Design review of a nanobody against antibiotic biosynthesis monooxygenase

The target is antibiotic biosynthesis monooxygenase from Burkholderiales: MPNASASDPAAPVFRVDKFVVPAEALPEVIAQIKRVHTILEKVPGCLRRRVLSQTGGAGEFNVINYIEWASADAIAAAVQLVQQQFEHEGFDPAAFMKQLGVRADMGFYSEV

The starting nanobody, numbered sequentially along its chain, is: QVQLVESGGGSVQAGGSLRLSCAASGRTINDYVMAWFRQAPGKERENVAVIIPVLGITYYAESVKGRFTISRDNAKNTVYLQMNSLKPEDTAVYYCAARRDFGYSYNFLSGYDYWGQGTQVTVSS

Computed backbone of the complex, before any changes:
């Protein structure tokens, strides 16, 4: 099995983004996250993609974006592809989320 | 509040090397996406390189891939751009920039809130 560590660029990597999305913005935010997923599924090494909606609990984050990556190198390829696509369209994801009042907390994780 | 100060620019002949530094103050850059941009006369500012701090993931524009290396030194709160095999087309003002990562999109080209004042790089043929 892999002897992956946090410093191993070939180790699996998990990206988890947690959002506080105002109720009126939910359809737009979820649709845009799913649009990025359709781009990412073309990237070799993008193993699994999920958009999750909160169904219970006291936590403030009501939407989660979850991506499994085979390696850090796969993420680098995805960055290039997504940047090219959004530059072509003139789309600014950070401005989009800010205009809708979305707060975000993101991270990359390794399995322990 | 993050303040960014670039240094290390100058003139060099084609094929030469330069190392740019971006010293950050006010806050640690551990949680920030750091990038270098450049702007040649009469052209729009363009991204050159990005470093995502936690994973060490880097991105390079195709025009500099293989020649430029972005790195960071957390102890010095500083980001570097090593520029090798310089070409006249690399002539520009180089800017360091910082942003938080907001995201779902894997797009790190925009949303930079903090910018340095720039350092001139001139490459003569």
């Amino acid at each position: 099995m892999p002897n992956a560590s946090a410093s191993d660029p070939a180790a699996p990597v998990f990206r988890v983004d947690k959002f506080v999305v105002p109720a009126e913005a939910l359809p737009e935010v979820i649709a845009q996250i799913k649009r990025v997923h359709t781009i990412l599924e073309k990237v070799p090494g993008c193993l699994r993609r999920r958009v999750l909606s909160q169904t219970g609990g006291a936590g403030e984050f009501n939407v989660i974006n979850y991506i499994e990556w085979a390696s850090a190198d796969a993420i680098a390829a995805a960055v290039q592809l997504v940047q090219q696509q959004f530059e072509h369209e003139g789309f600014d994801p950070a401005a989009f989320m800010k205009q809708l009042g979305v707060r975000a907390d993101m991270g990359f994780y390794s399995e322990v | 509040q993050v303040q960014l100060v670039e240094s290390g620019g100058g003139s060099v002949q084609a094929g030469g090397s330069l190392r740019l530094s971006c010293a950050a103050s006010g806050r640690t850059i551990n949680d920030y996406v750091m990038a270098w941009f450049r702007q040649a006369p009469g052209k729009e500012r363009e991204n050159v390189a990005v470093i995502i701090p936690v994973l060490g993931i880097t991105y390079y524009a195709e025009s500099v891939k293989g020649r430029f290396t972005i790195s960071r030194d957390n102890a010095k709160n500083t980001v570097y751009l090593q520029m090798n095999s310089l070409k006249p087309e690399d002539t520009a003002v180089y800017y360091c920039a910082a942003r938080r990562d907001f995201g779902y999109s894997y797009n790190f080209l925009s949303g930079y809130d903090y910018w340095g004042q720039g350092t001139q790089v001139t490459v003569s043929s």

All structures and effects on binding described here are computed predictions, and none has experimental confirmation.

The first mutant pairs Tyr59Arg in CDR2 with Tyr104His in CDR3, and the predicted effect on binding is negative. In the starting design, which is the first baseline, binder Tyr59 rests on the target's Val79, Gln80 and Gln83, while binder Tyr104 lies among mostly hydrophobic target residues, including Phe19, Ile33, Val36 and Met97. More polar side chains may suit these surfaces poorly, but the mutant cannot be placed reliably and neither edit can be singled out.

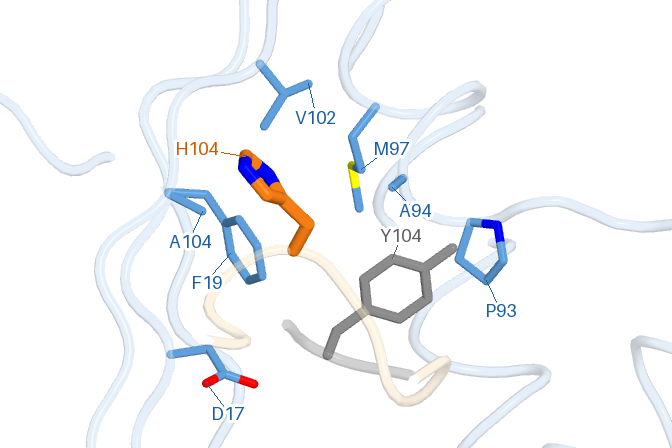
Tyr104His is laid onto the earlier pose near target Phe19, Pro93 and Met97, with the old side chain gray, the new one orange and target residues blue. These views use one predicted model apiece and draw its polar contacts as dashes; the description keeps to bonds found in a majority of the models.

When Asn107Thr and Gly111Leu are introduced into CDR3, predicted binding holds roughly steady. Thr107 keeps the asparagine's contact with target Gln83 and trades Phe86 and Pro93 for a hydrogen bond to Glu87. Leu111 settles against target Ala94, which glycine only grazed. The pose shifts, drawing binder Tyr104 away from target Phe19, Ile33 and Met97. Gains and losses appear to cancel, and the baseline stays.

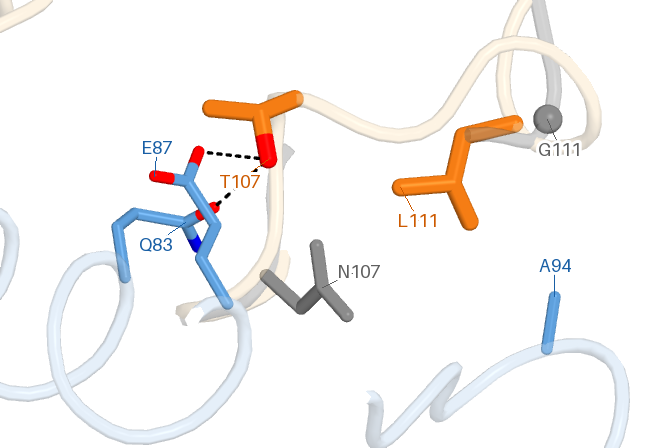
Asn107Thr and Gly111Leu appear with target Gln83, Glu87 and Ala94, the old binder laid onto the new pose.

With Tyr106Trp and Leu109Asp, the binder is expected to bind less tightly. Binder Tyr106 sits among the target's Leu40, Trp69, Ile75, Val79 and Val82 and hydrogen bonds to Trp69, while binder Leu109 leans on target Gln83 and Glu87. Tryptophan may be too bulky, and aspartate could repel Glu87, but the mutant has no dependable pose to confirm either idea.

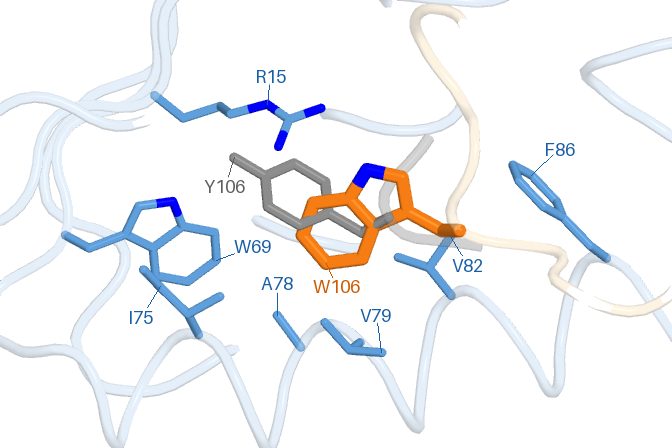
Tyr106Trp is shown near target Trp69, Ile75, Val79 and Val82.

The mutant with Asp101Glu and Tyr106His is predicted to bind less strongly than the baseline. Glutamate keeps the charge but lengthens the side chain that forms a salt bridge with target Arg15. Histidine offers less hydrophobic surface than the tyrosine beside target Trp69. Either could matter, and the modelled complex is too uncertain to say which.

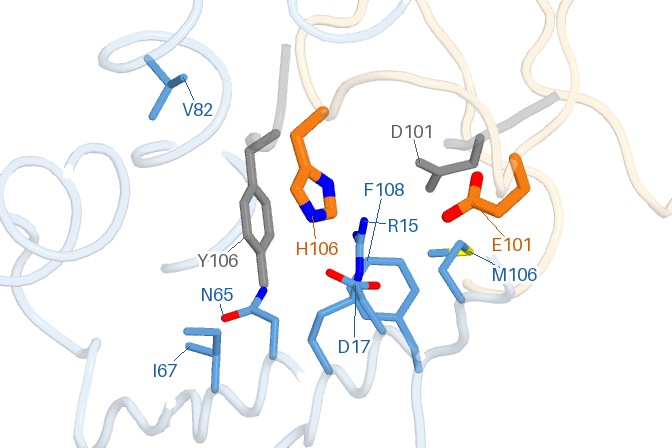
Tyr106His and Asp101Glu are laid onto the earlier pose near target Arg15, Ile67 and Val82.

Should the binder carry Thr58Phe and Tyr104Gly, its computed affinity falls. Binder Thr58 only brushes target Ala76, whereas Tyr104 covers a broad hydrophobic patch. Removing that ring may be costly, though the added bulk at 58 could also contribute, and no trustworthy pose emerges.

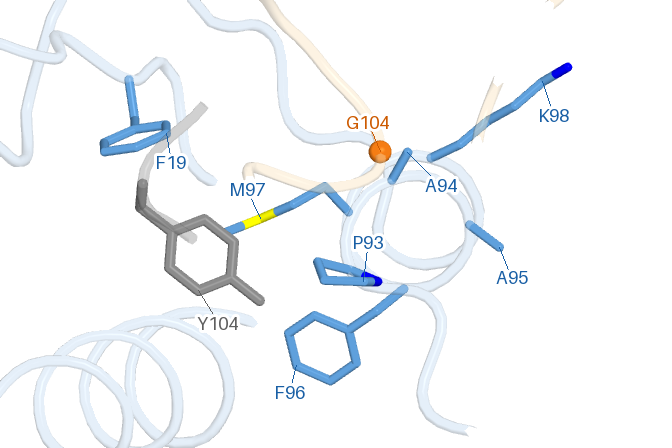
Tyr104Gly is laid onto the earlier pose near target Phe19, Pro93 and Met97.

For Phe108Gln in the binder's CDR3, the predicted outcome is a large gain of affinity. The phenylalanine lay against target Val79. Glutamine instead reaches a target loop, hydrogen bonding to the backbone of Phe91 and resting on Asp92. The pose shifts: binder Phe102 gains a backbone hydrogen bond to target Arg15, binder Asn107 bonds to target Glu87, and binder Tyr104 leaves target Phe19, Ile33 and Met97. An amide can satisfy a backbone polar group as a phenyl ring cannot, which plausibly anchors the new arrangement. This mutant becomes the baseline.

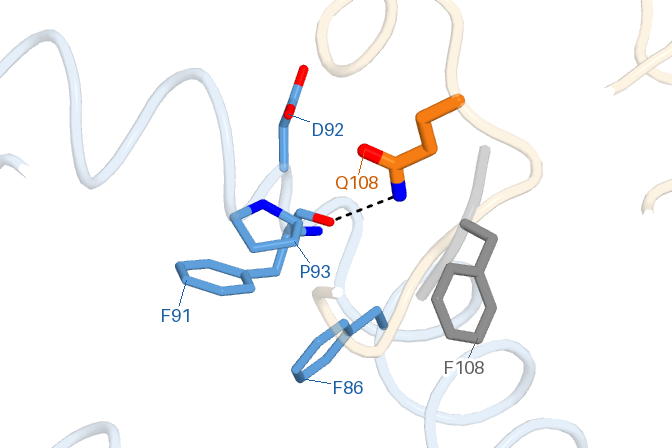
Phe108Gln appears with target Phe86, Phe91, Asp92 and Pro93, the old binder laid onto the new pose.

The predicted effect of Tyr59Phe with Tyr104Asn is positive. In the shifted pose, binder Tyr59 touched only target Gln80. Phe59 also covers Ala76 and Val79, a helical surface that seems suited to a ring without a hydroxyl. Asn104 keeps target Val82 and exchanges Arg15 and Val36 for Phe86 and Pro93, so a ring at 104 is not essential in this pose. The credit cannot be divided, and both edits enter the baseline.

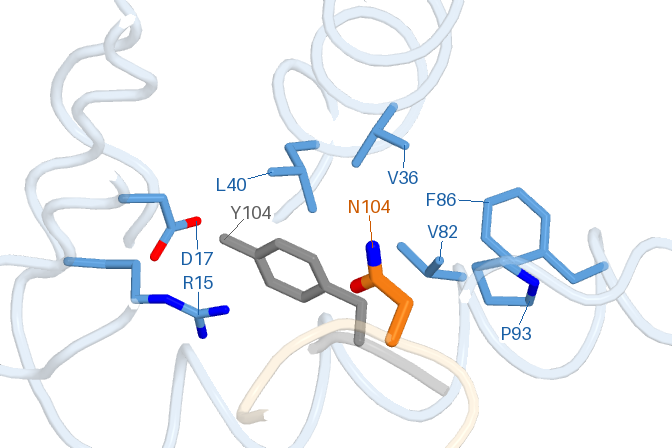
Tyr104Asn is shown with target Arg15, Val36, Val82, Phe86 and Pro93.

When Phe102Gly is introduced, predicted binding declines sharply. Binder Phe102 lies on the target's strand residues Met106 and Phe108 while its backbone bonds to Arg15. Glycine loses the packing and the bond, and new contacts elsewhere do not compensate. The ring probably both covers this hydrophobic surface and steadies CDR3.

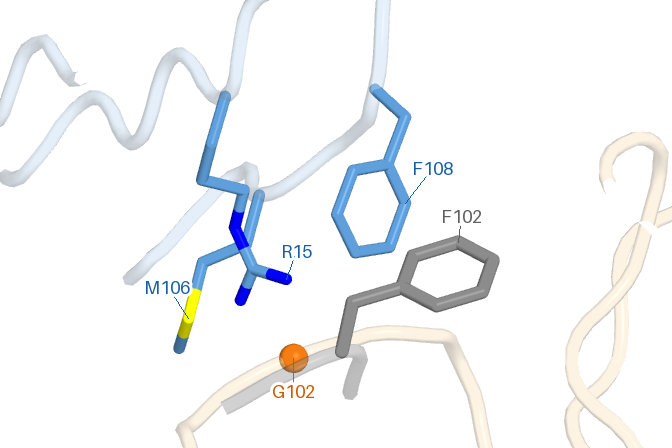
Phe102Gly is shown with target Arg15, Met106 and Phe108.

With Phe102Tyr and Tyr106Trp, the binder is expected to bind much less tightly. Tyr102 keeps target Arg15 and Phe108 but loses Met106. Trp106 retains target Val79, adds Phe108 and makes a backbone bond to Gln83, yet binder Asn104 comes away from target Val82 and Phe86. The larger rings may displace their neighbours, though neither edit is tested alone.

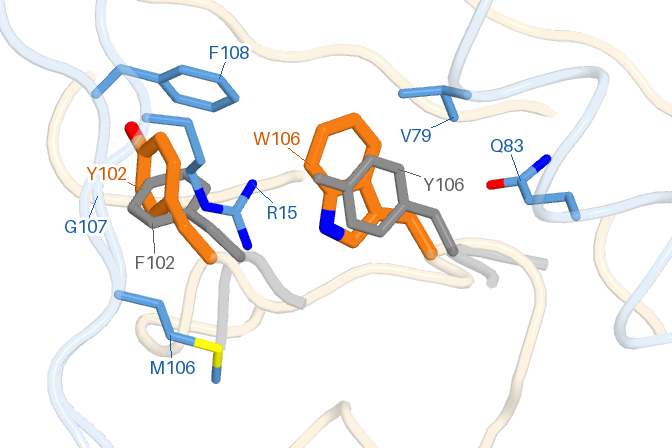
Phe102Tyr and Tyr106Trp are shown with target Arg15, Val79, Gln83, Met106 and Phe108.

The Arg100Leu mutant is predicted to bind far less strongly than the baseline. Neither side chain makes lasting contact with the target, so direct contacts do not explain the loss. Binder Asp101 leaves target Met106 and binder Asn104 leaves target Phe86, suggesting that arginine helps hold CDR3 in shape.

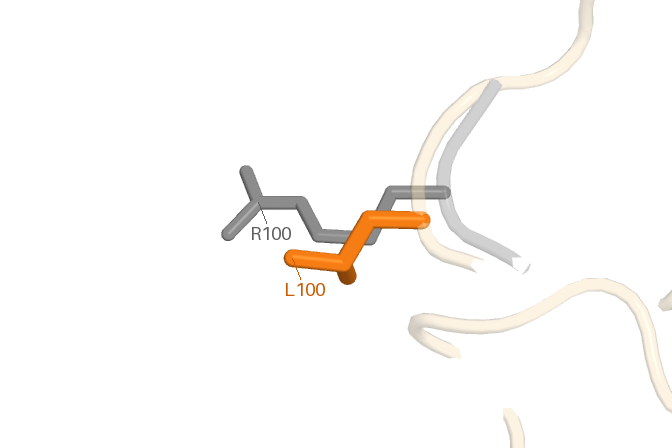
Arg100Leu is shown with no target residue close enough to draw.

Should the binder carry Asp101Gly, its computed affinity falls steeply. In this baseline, binder Asp101 rests on target Met106 rather than pairing with Arg15. Glycine gives up that contact, and the backbone bond to target Arg15 passes from binder Phe102 to Gly103. Added flexibility may let the loop slip out of register.

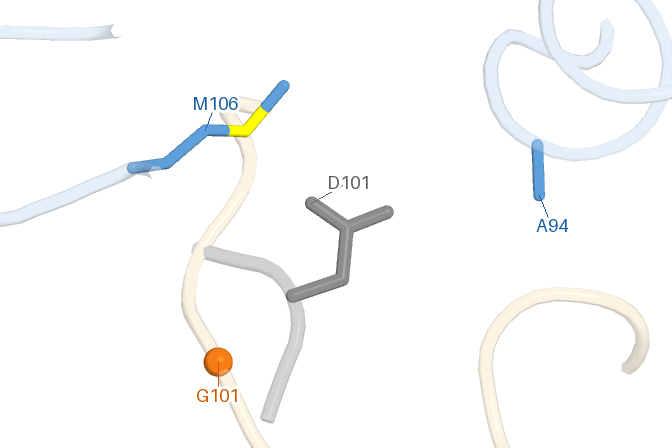
Asp101Gly is shown with target Ala94 and Met106.

For Leu55Val with Gly111Leu, the prediction is a large loss of affinity. Binder Leu55, in CDR2, touches target Val13, Ile75 and Phe108 and makes a backbone bond to Ser7. The shorter valine keeps only Phe108. Leu111 again meets target Ala94, while binder Asn104 loses target Val82 and Phe86. Reduced reach at 55 is a reasonable suspect, but its effect is not isolated.

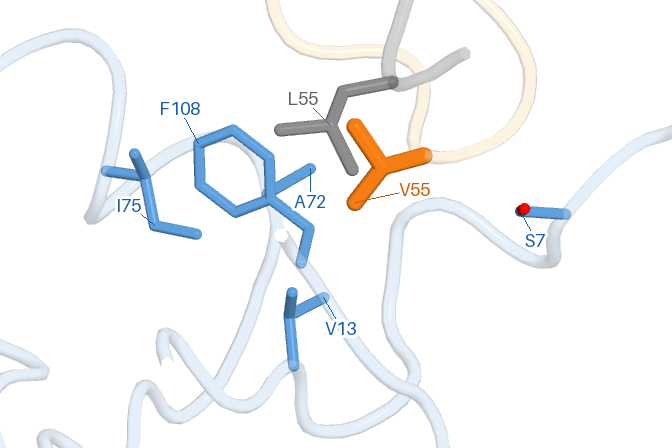
Leu55Val is shown with target Ser7, Val13, Ile75 and Phe108.

The predicted effect of Pro53Thr with Asn104Tyr is positive. The restored tyrosine lies against target Val36, Val79 and Val82, giving up Phe86 and Pro93, and its ring seems well matched to these valines. Binder position 53 has no persistent target contact before or after, but replacing proline may relax CDR2, where Ile52 now reaches target Phe108. Binder Tyr106 also gains a backbone bond to target Gln83. Either edit could be responsible, and both join the baseline.

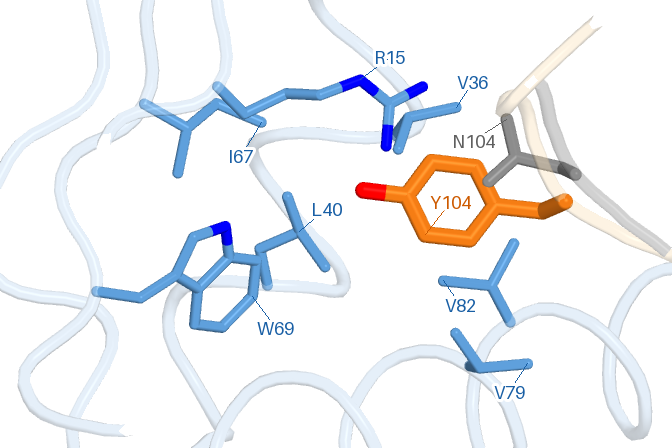
Asn104Tyr is shown with target Val36, Trp69, Val79 and Val82.

When Asp101Gly and Phe102Gly are introduced together, predicted binding declines. The glycines merely skim the target, forfeiting the packing on its Met106 and Phe108 and the bond from position 102 to its Arg15. Binder Gly103 bonds to Arg15 instead and Tyr104 gains target Arg15 and Trp69, apparently without making up the difference.

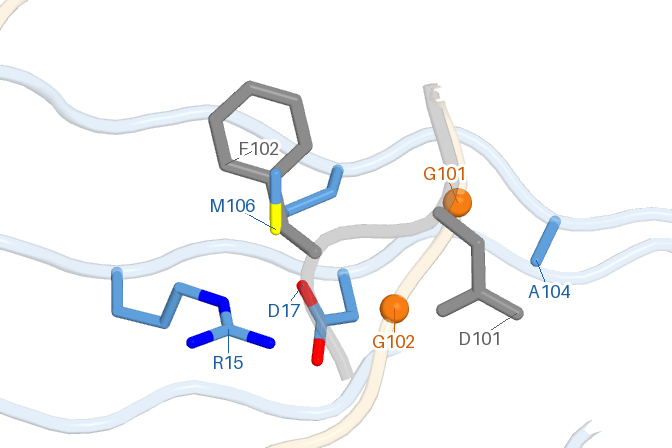
Phe102Gly and Asp101Gly appear with target Arg15, Asp17 and Met106, the old binder laid onto the new pose.

With Asp101Gly alone in this baseline, the binder is expected to bind less tightly. Contact with target Met106 becomes marginal, and binder Phe102 loses both target Phe108 and its bond to Arg15, which again passes to binder Gly103. The aspartate may matter mainly by positioning its neighbour.

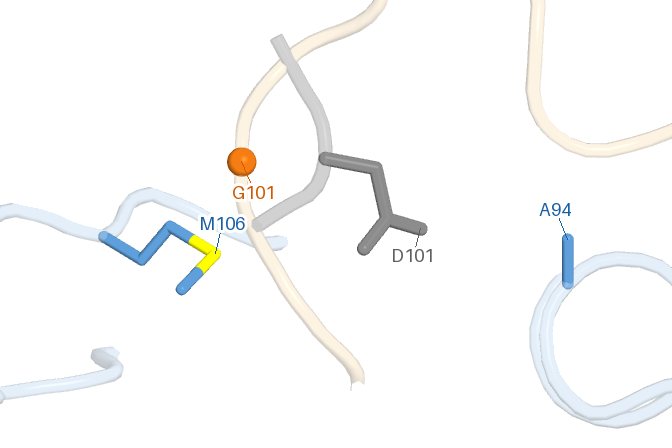
Asp101Gly is shown beside target Ala94 and Met106.

The mutant with Phe59Trp and Gln108Phe is predicted to bind far less strongly than the baseline. Trp59 moves off target Ala76, Val79 and Gln80 onto Gln83. Binder Phe108 returns to target Val79, abandoning Phe91 and Asp92, and the pose shifts. This fits the earlier benefit of glutamine, although tryptophan may share the blame.

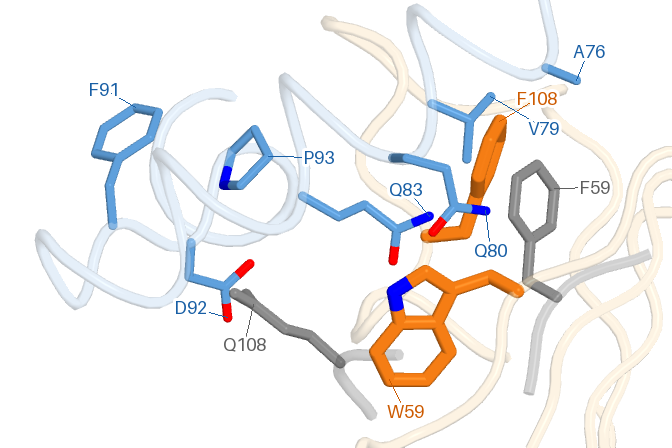
Phe59Trp and Gln108Phe are shown with target Val79, Gln80, Gln83, Phe91 and Asp92.

Should the binder carry Phe59Thr and Asp101Gly, its computed affinity stays about level. Thr59 trades the ring's packing for a hydrogen bond to target Gln83, and Gly101 forms a backbone-to-backbone bond with target Met106. Binder Phe102 moves from target Arg15, Met106 and Phe108 to Asp17 and Phe19. These new contacts may offset the cost seen with glycine alone, so that cost appears to depend on context. The baseline stays.

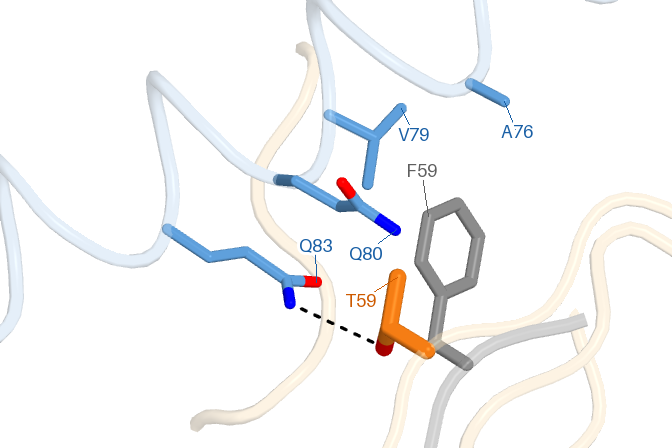
Phe59Thr is shown with target Ala76, Val79, Gln80 and Gln83.

The best design carries Pro53Thr, Tyr59Phe and Phe108Gln, with position 104 back at tyrosine. It has a confidently modelled interface and is predicted to bind far better than the start: QVQLVESGGGSVQAGGSLRLSCAASGRTINDYVMAWFRQAPGKERENVAVIITVLGITFYAESVKGRFTISRDNAKNTVYLQMNSLKPEDTAVYYCAARRDFGYSYNQLSGYDYWGQGTQVTVSS

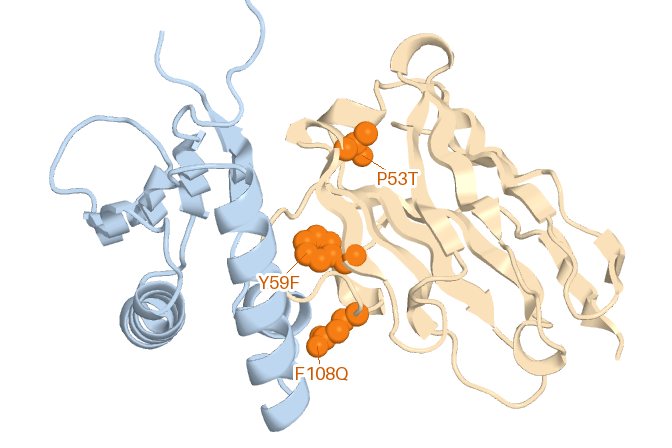
The final complex shows the target in pale blue, the binder in pale orange and side chains that differ from the start as orange spheres.

The predictions favor a binder that combines hydrophobic coverage with polar anchors. The clearest gain comes from glutamine at binder 108, bonded to the target's Phe91 backbone. Nearby, binder Asn107 and Ser110 hydrogen bond to target Glu87 and Asp92. On the target's strands, the predictions favor phenylalanine at binder 102, covering Met106 and Phe108 with its backbone bonded to Arg15, alongside binder Ile52 and Leu55. The target's helices take binder Ile57, Phe59, Tyr104 and Tyr106, although threonine at 59 and asparagine at 104 are accommodated in particular combinations.

The predictions also favor keeping binder Arg100 and, in most settings, Asp101, probably as supports for CDR3. They argue against phenylalanine at binder 108, leucine at 100, glycine at 102 and glycine introduced alone at 101. Valine at 55, tryptophan at 59 or 106, and histidine at 104 or 106 also merit caution, though each appears only in paired edits.